Researcher: The target is a DUF86 domain-containing protein from Clostridia: MGPAGTCNYSPRLVQLCPGHFYRLGRVIVTASRIDLVRLTAKISDIEECLGILRGYAGYVDEQFLENAEAVRSARYTFIVLVEAAVNIAMHLCARLLRQAPATYAESFEMLAEHGFLPAELARRLAQMVGFRNLLVHGYEKIDDRRMLKVTREDLGDLELYLAAIREVLAREKGNHGQRR

The starting antibody Fv is: VH: DVQLQESGPSLVKPSQTLSLTCSVTGDSGSRLAWSWIRKFPGNRLEYMGYVNILESTYYNPSLKSRISITRDTSKNQYYLDLNSVTTEDTATYYCANLVRDYWGQGTLVTVSA VL: DIVLTQSPATLSVTPGNSVSLSCRASQSVRSAIHWYQQKSHESPRLLIKYANERVSGIPSRFRGRGRGTRFRLSINSVETEDFGMYFCQQSAQFLATFGGGTKLEIK

This is the structural model for those sequences.
């Protein structure tokens, strides 16, 4: 849930939030099980992160490796990117699958088990979580060349992920409307 | 944990529709995607397609004009319909989830005049 | 489609000997190759996932290796319970495809 601008809750006041069911007196309207506004914002966050990282992928090696600000920006941006991807996956697991993955990495495998991602893509996204964990917790052992290699070789998987997520969102909107 | 049972006729005439049901029981099976896979008499396996909880489907292009995979979530049942069958469709049909390694026992369907 | 070609089609072996089965992909599947055993009148059983990860409960005599387009399943000291069909399967795409199988039979 975003800060104060998305949902305001009070015991006396039922707030209109995504995923709540409301009766309008003439038509039973089933609200979407997923928070489409939030997920669309997360998709935009991922797209922004990808744009930044693609810029670094184009650097000559020395241009990147000798630039502490670029290295730090790429590492931080990758952390934000992966966390946004996980946020989407966790939301879908909870709202569509009614399951809580034990780890960030398991969220992607769960999507594959339920036919939302190919299994190999899910495995590669889980490996990105592993690298994100190294950036957050194991930092003194990270080779800057590895960060650069990731920007050059692995970002396509996030593009495939976004395509799969957009298909899920489009289907949920269509199915939800058809069910009345 | 999860159990799968295929059911349907064992004999179908050419040009008819082959219709099979996969019944899923167990705690975690109700929201998984379920696939149909068939094994021909020569031991060749063919992935046919899947349906997921959103009723999105994926079909093997070689079958795309003849195949329909659907689900009834309230019954936890998943259906294969294969139209206009020929003797080349004689096979053992399985429902499965390949990621979890769940397989039904399989049901042999013979297509014969 | 990603075509998987298994060889040999049939492999005759005396129990106690070791064998190696081949699976070749028509394009790179990285490590997304899985090996199944199917005995008569049974459903397929996953042995190895992602080229070299043995599934829990599978005996250590089964070993997988390879990546890209060339993969092997090795069975060290074949036991009588190991006879049956062996298939490779790729999960690089939504369209799963299987190899044609290798029949492991007693010599």
């Amino acid at each position: 849930m975003g800060p104060a601008g998305t949902c305001n809750y009070s015991p006396r006041l039922v707030q209109l939030c995504p995923g709540h069911f409301y009766r309008l007196g003439r038509v039973i309207v089933t609200a979407s099980r997923i928070d489409l506004v939030r997920l669309t914002a997360k998709i935009s966050d991922i797209e922004e992160c990808l744009g930044i990282l693609r810029g670094y992928a184009g650097y000559v090696d020395e241009q990147f490796l000798e630039n502490a600000e670029a290295v730090r920006s790429a590492r931080y941006t990758f952390i934000v990117l992966v966390e946004a991807a996980v946020n989407i996956a966790m939301h879908l697991c909870a709202r569509l699958l009614r399951q809580a993955p034990a780890t960030y990495a398991e969220s992607f495998e769960m999507l594959a088990e339920h036919g939302f991602l190919p299994a190999e893509l899910a495995r590669r996204l889980a490996q990105m979580v592993g690298f994100r964990n190294l950036l957050v917790h194991g930092y003194e052992k990270i080779d800057d060349r590895r960060m650069l290699k990731v920007t050059r070789e692995d970002l396509g998987d996030l593009e495939l992920y976004l395509a799969a997520i957009r298909e899920v969102l489009a289907r949920e909107k269509g199915n939800h409307g058809q069910r009345r | 944990d999860v159990q799968l049972q295929e059911s349907g006729p064992s004999l179908v005439k050419p040009s008819q529709t082959l219709s099979l049901t996969c019944s899923v029981t167990g705690d975690s099976g109700s929201r998984l995607a379920w696939s149909w896979i068939r094994k021909f008499p020569g031991n060749r396996l063919e992935y046919m397609g899947y349906v997921n909880i959103l009723e999105s489907t994926y079909y093997n292009p070689s079958l795309k004009s003849r195949i329909s995979i659907t689900r009834d979530t309230s019954k936890n049942q998943y259906y294969l319909d294969l139209n206009s069958v020929t003797t080349e469709d004689t096979a053992t049909y399985y429902c499965a989830n390949l990621v979890r390694d769940y397989w039904g026992q399989g049901t042999l369907v013979t297509v014969s005049a | 489609d990603i075509v998987l070609t298994q060889s040999p089609a049939t492999l005759s072996v005396t129990p106690g000997n070791s064998v190696s089965l081949s699976c070749r992909a028509s394009q790179s599947v990285r490590s997304a190759i899985h090996w199944y055993q199917q005995k008569s009148h049974e459903s397929p059983r996953l042995l190895i996932k992602y080229a070299n990860e043995r599934v829990s409960g599978i005996p250590s005599r089964f070993r997988g290796r390879g990546r890209g387009t060339r993969f092997r399943l090795s069975i060290n000291s074949v036991e009588t319970e190991d006879f049956g069909m062996y298939f490779c399967q790729q999960s690089a795409q939504f369209l799963a495809t299987f190899g044609g199988g290798t029949k492991l039979e007693i010599k």

Where does it sit?

Modeller: Across the loop G115 to P118 and nearby helices, which carry E113, E120, R123 and R171. Structures and binding outcomes here are all computed, not measured. H: and L: mark the heavy and light chains, each numbered sequentially; target residues have no prefix.

Researcher: The first trial is H:R31->F + L:Y50->F + L:S91->I + L:F94->Y. H:R31 rests on L97 and R98. L:Y50 hydrogen-bonds to A119's backbone and leans on R123, L:S91 grazes A119 and E120, and L:F94 covers L117 and P118.

Modeller: This is predicted to diminish binding sharply. No reliable pose emerges, so no single mutation can be blamed.

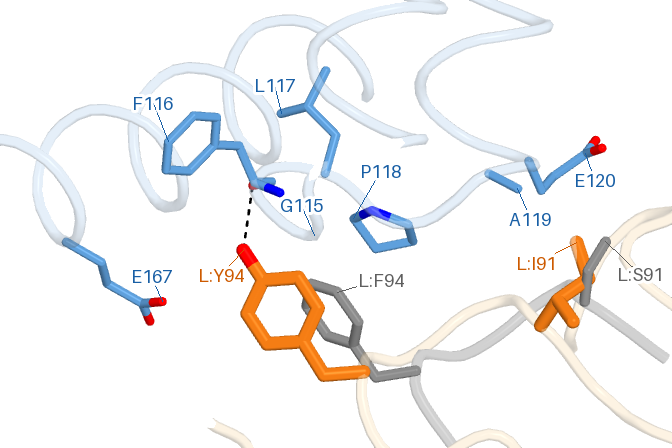
L:F94->Y and L:S91->I beside G115 to E120, with old side chains gray, new ones orange and target residues blue. In every panel, a dashed line is a polar contact in that particular model; the text goes by what most predictions agree on, which may be fewer bonds.

Researcher: What about H:R31->T + H:A33->H + H:Y50->N + H:N97->Y? Besides H:R31's contacts, this involves hydrogen bonds from H:A33 and H:N97 to E113's backbone, and from H:Y50 to G115's.

Modeller: Predicted binding diminishes greatly, and the placement is uncertain. Larger side chains may crowd those closely spaced bonds.

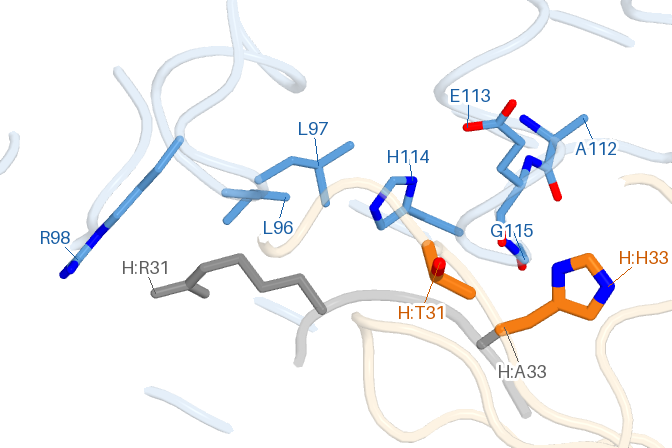
H:R31->T and H:A33->H overlaid on the earlier pose, near L97, R98, E113 and H114.

Researcher: And H:R31->Y + L:S31->G + L:Y50->R + L:S91->A? Of these, only L:S31 is new, and it has no steady contact.

Modeller: The set is predicted to diminish binding severely, with no trustworthy pose. An arginine at L:50 could repel R123, though that is not isolated.

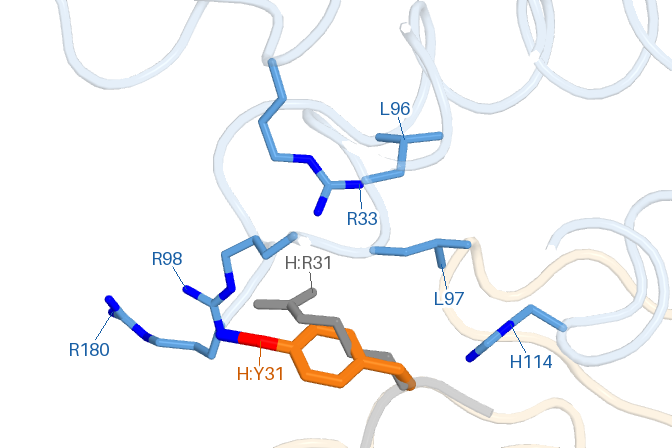
H:R31->Y near R33, L96, L97, R98 and H114.

Researcher: Take L:Q93->G, in light CDR3. The glutamine makes no lasting contact.

Modeller: That is predicted to boost binding, and it enters the baseline, the best design so far. Glycine only brushes P118; perhaps its flexibility helps the loop settle.

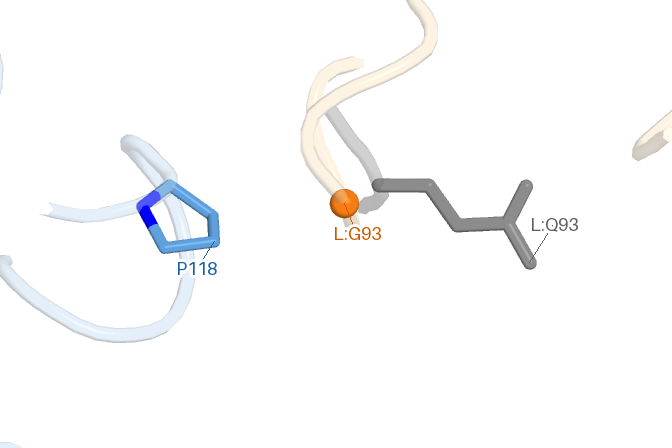
L:Q93->G beside P118.

Researcher: How about L:R30->V, in light CDR1? The arginine lies against R124, also positive.

Modeller: Binding is predicted to diminish, so arginine stays. Valine loses R124 and just grazes E120, suggesting that the long side chain's packing outweighs the repulsion.

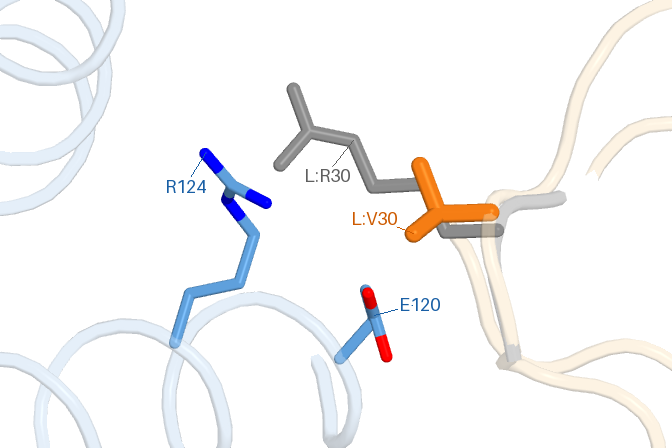
L:R30->V near E120 and R124.

Researcher: H:S56->T is in heavy CDR2, where serine skims R171.

Modeller: The prediction is a boost to binding, and threonine joins the baseline. It skims R171 too, so the contacts don't explain the gain.

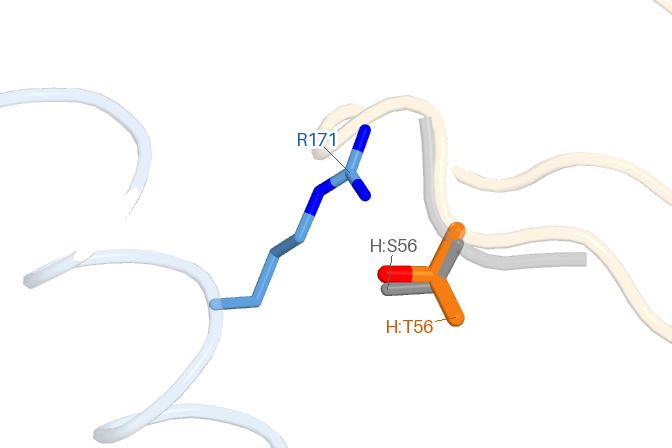
H:S56->T beside R171.

Researcher: Consider H:L32->F + H:T56->P + L:R30->W + L:Y50->V. H:L32 nestles against E113 and H114; the others meet R171, R124, and A119 with R123, respectively.

Modeller: Together they are predicted to diminish binding steeply. With no dependable pose, the cause is open, though proline might distort heavy CDR2.

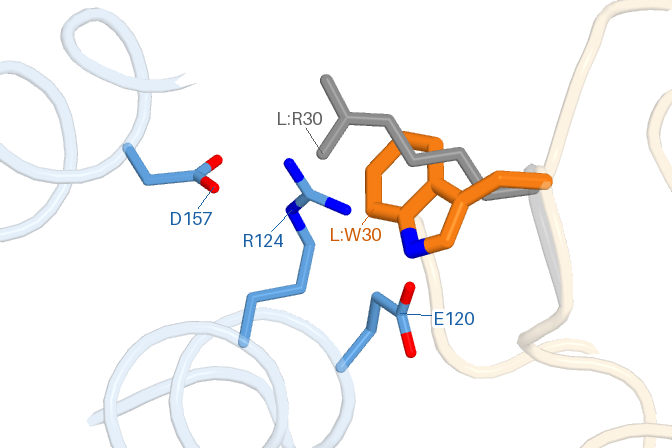
L:R30->W overlaid on the earlier pose, near E120, R124 and D157.

Researcher: What of H:R31->Y + H:R100->K + L:S31->E + L:A32->G? H:R31 now also hydrogen-bonds to L96's backbone and sits near positive R33 and R98. H:R100 forms a salt bridge with E113, L:S31 grazes E120 and R123, and L:A32 rests on E120.

Modeller: The combination is predicted to boost binding, and all four enter the baseline. H:Y31 lightly touches L96 to R98 and H114, and H:K100 keeps the bridge. L:E31 bonds to E120 through its backbone and pairs with R123, which L:E53 releases. L:G32 only skims E120, while L:R30 gains contact there and L:S91 gains a backbone bond to A119. Less repulsion and a closer light-chain fit may both help, but the credit is shared.

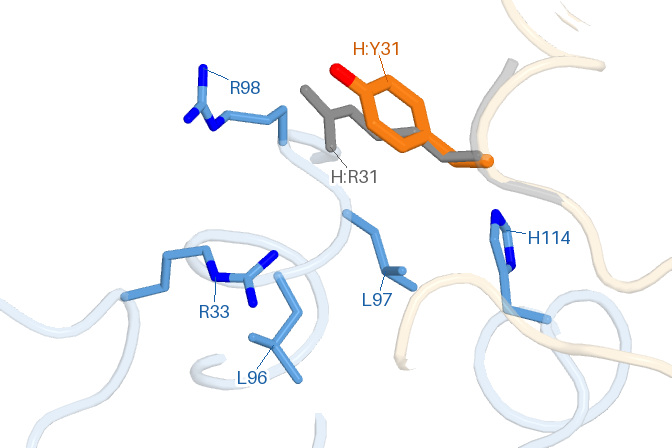
H:R31->Y near R33, L96, L97, R98 and H114.

Researcher: Next is H:L54->E + H:E55->W + H:V99->Y + L:E31->Y. H:L54 sits among L96, F116, V168 and R171, its backbone bonding to R171 and N175. H:E55's backbone also bonds to R171, H:V99 touches E113, and L:E31 pairs with R123.

Modeller: Here predicted binding diminishes heavily. H:E54 finds a salt bridge with R33 but nears negative E172, and the backbone bonds to R171 and N175 vanish. H:W55 makes no steady contact, H:Y99 spreads onto E109, A112 and A119, and L:Y31 loses the bridge. Putting charge into a largely hydrophobic patch is one plausible cause.

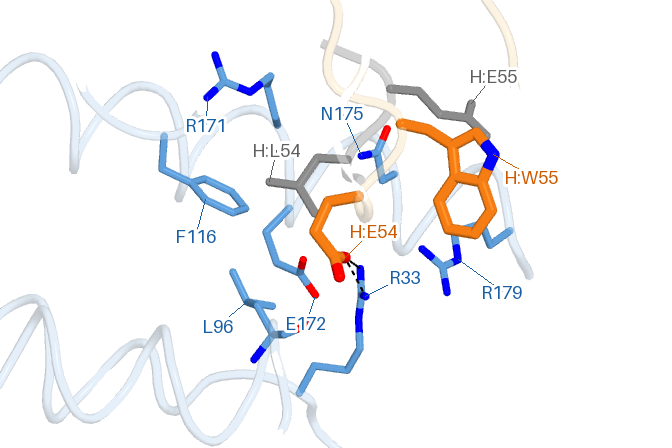
H:L54->E and H:E55->W near R33, L96, F116, R171 and E172.

Researcher: And H:Y31->F alone, given tyrosine's light contact with L96 to R98 and H114?

Modeller: Predicted binding is essentially unchanged, and the baseline keeps tyrosine. Phenylalanine brushes only H114, so the hydroxyl seems dispensable.

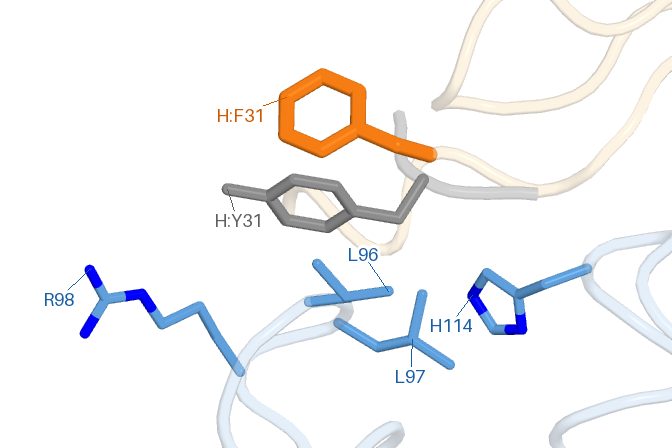
H:Y31->F near L96, L97, R98 and H114.

Researcher: L:E31->S restores serine where glutamate meets E120 and R123.

Modeller: It is predicted to leave binding about level, so glutamate stays. The backbone bond to E120 survives, and L:E53 resumes pairing with R123, possibly compensating.

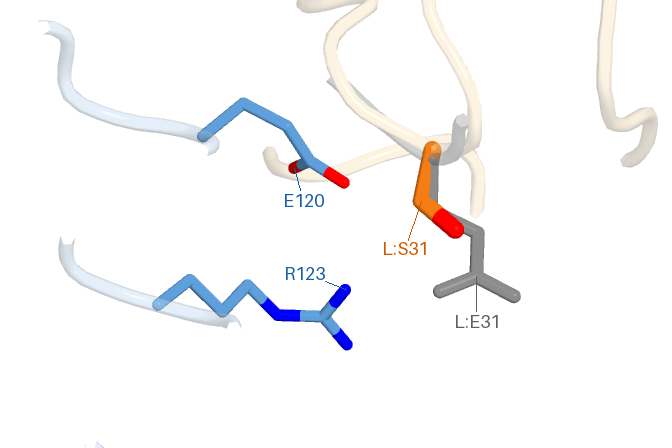
L:E31->S beside E120 and R123.

Researcher: What if L:E31->F puts a ring at that same salt bridge?

Modeller: No real change in binding is predicted, and the baseline stands. Phenylalanine lies against R123 and keeps the bond to E120. That backbone bond, common to all three residues, may matter more than charge.

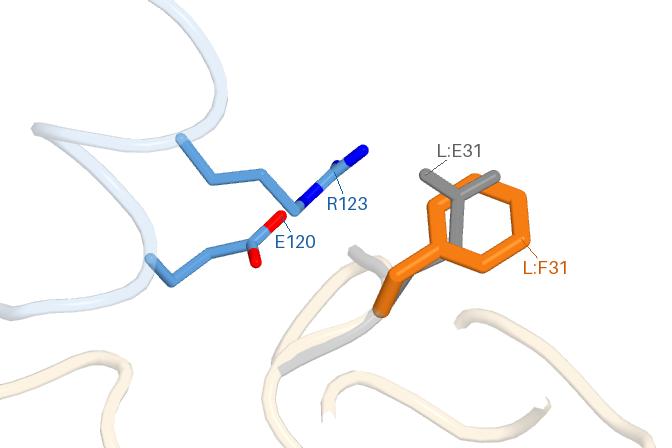
L:E31->F beside E120 and R123.

Researcher: Now L:G32->S + L:S91->T + L:A92->M + L:F94->W. L:G32 skims E120, L:S91 makes backbone bonds with A119 and E120, L:A92 grazes P118 and E120, and L:F94 covers L117 and P118.

Modeller: These are predicted to diminish binding greatly. L:S32 hydrogen-bonds to E120, L:M92 presses on it, and L:W94 extends to G115 and F116. But L:T91 loses the backbone bonds, and L:R30 loses E120, R124 and a salt bridge with D157. The added bulk probably displaces the light-chain loops.

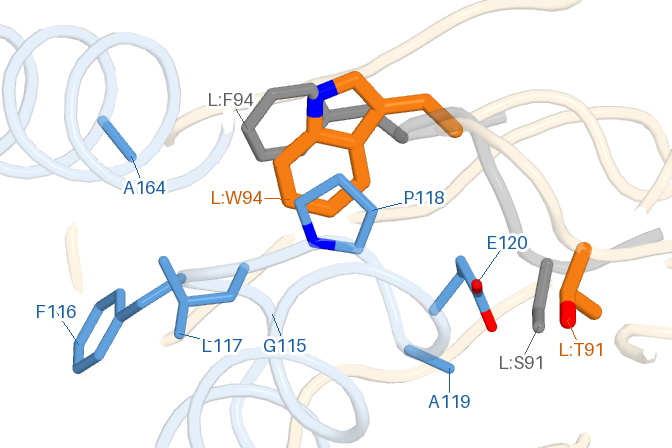
L:F94->W and L:S91->T beside G115 to E120.

Researcher: How does H:K100->R fare, in heavy CDR3, where lysine pairs with E113?

Modeller: Binding is predicted to hold roughly steady, and lysine remains. Arginine makes the same bridge, so either positive side chain appears to serve.

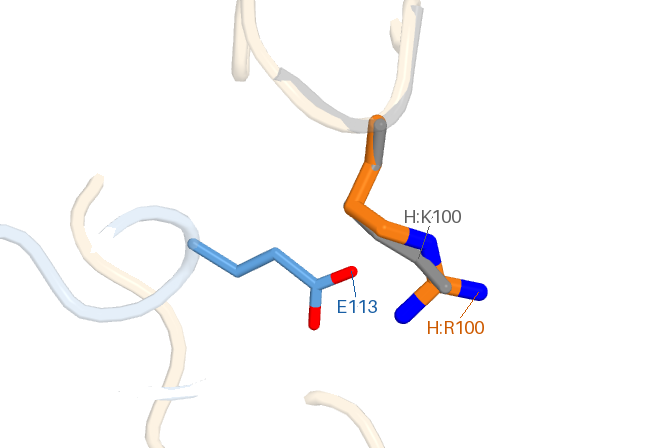
H:K100->R beside E113.

Researcher: And H:Y50->N + H:N52->I + H:N97->D + L:R30->T? H:Y50 and H:N97 bond to the backbones of G115 and E113, and H:N52 rests on F116. L:R30 touches E120 and R124 and forms salt bridges with D154 and D157.

Modeller: They are predicted to diminish binding drastically, leaving no credible pose. Aspartate might repel E113, and threonine cannot make those bridges, but neither effect is isolated.

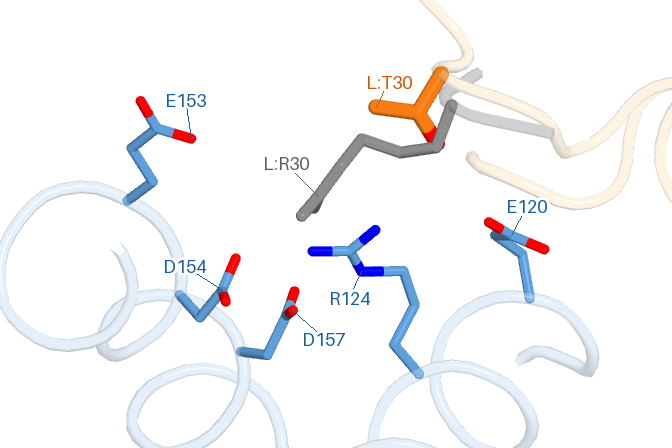
L:R30->T overlaid on the earlier pose, near E120, R124, D154 and D157.

Researcher: Which design is best overall?

Modeller: The one carrying H:R31->Y + H:S56->T + H:R100->K + L:S31->E + L:A32->G + L:Q93->G. It has a confident modelled interface and is predicted to boost binding greatly over the start: VH: DVQLQESGPSLVKPSQTLSLTCSVTGDSGSYLAWSWIRKFPGNRLEYMGYVNILETTYYNPSLKSRISITRDTSKNQYYLDLNSVTTEDTATYYCANLVKDYWGQGTLVTVSA VL: DIVLTQSPATLSVTPGNSVSLSCRASQSVREGIHWYQQKSHESPRLLIKYANERVSGIPSRFRGRGRGTRFRLSINSVETEDFGMYFCQQSAGFLATFGGGTKLEIK

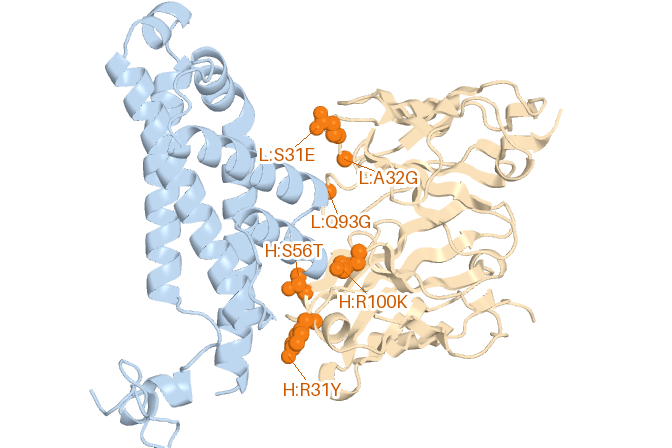
The final complex, target pale blue and binder pale orange, with side chains that differ from the start as orange spheres.

Researcher: So what does this target want?

Modeller: The predictions favor a close fit along E113 to E120, with hydrogen bonds to the target's backbone from H:A33, H:N97, H:Y50 and L:S91. Hydrophobic H:L32, H:I53, H:L54 and L:F94 cover H114 to P118, and L:Y50 lies on A119 and R123, though none of these is varied alone.

They favor a positive residue at H:100 for E113, arginine over valine at L:30 near D154 and D157, glycine at L:93 and threonine at H:56. Either tyrosine or phenylalanine suits H:31, and L:31 accepts glutamate, serine or phenylalanine. On evidence from combined mutations, they disfavor charge at H:54, replacing either Y50, and bulk around L:32 and L:91, where new side-chain contacts can come at the cost of backbone hydrogen bonds.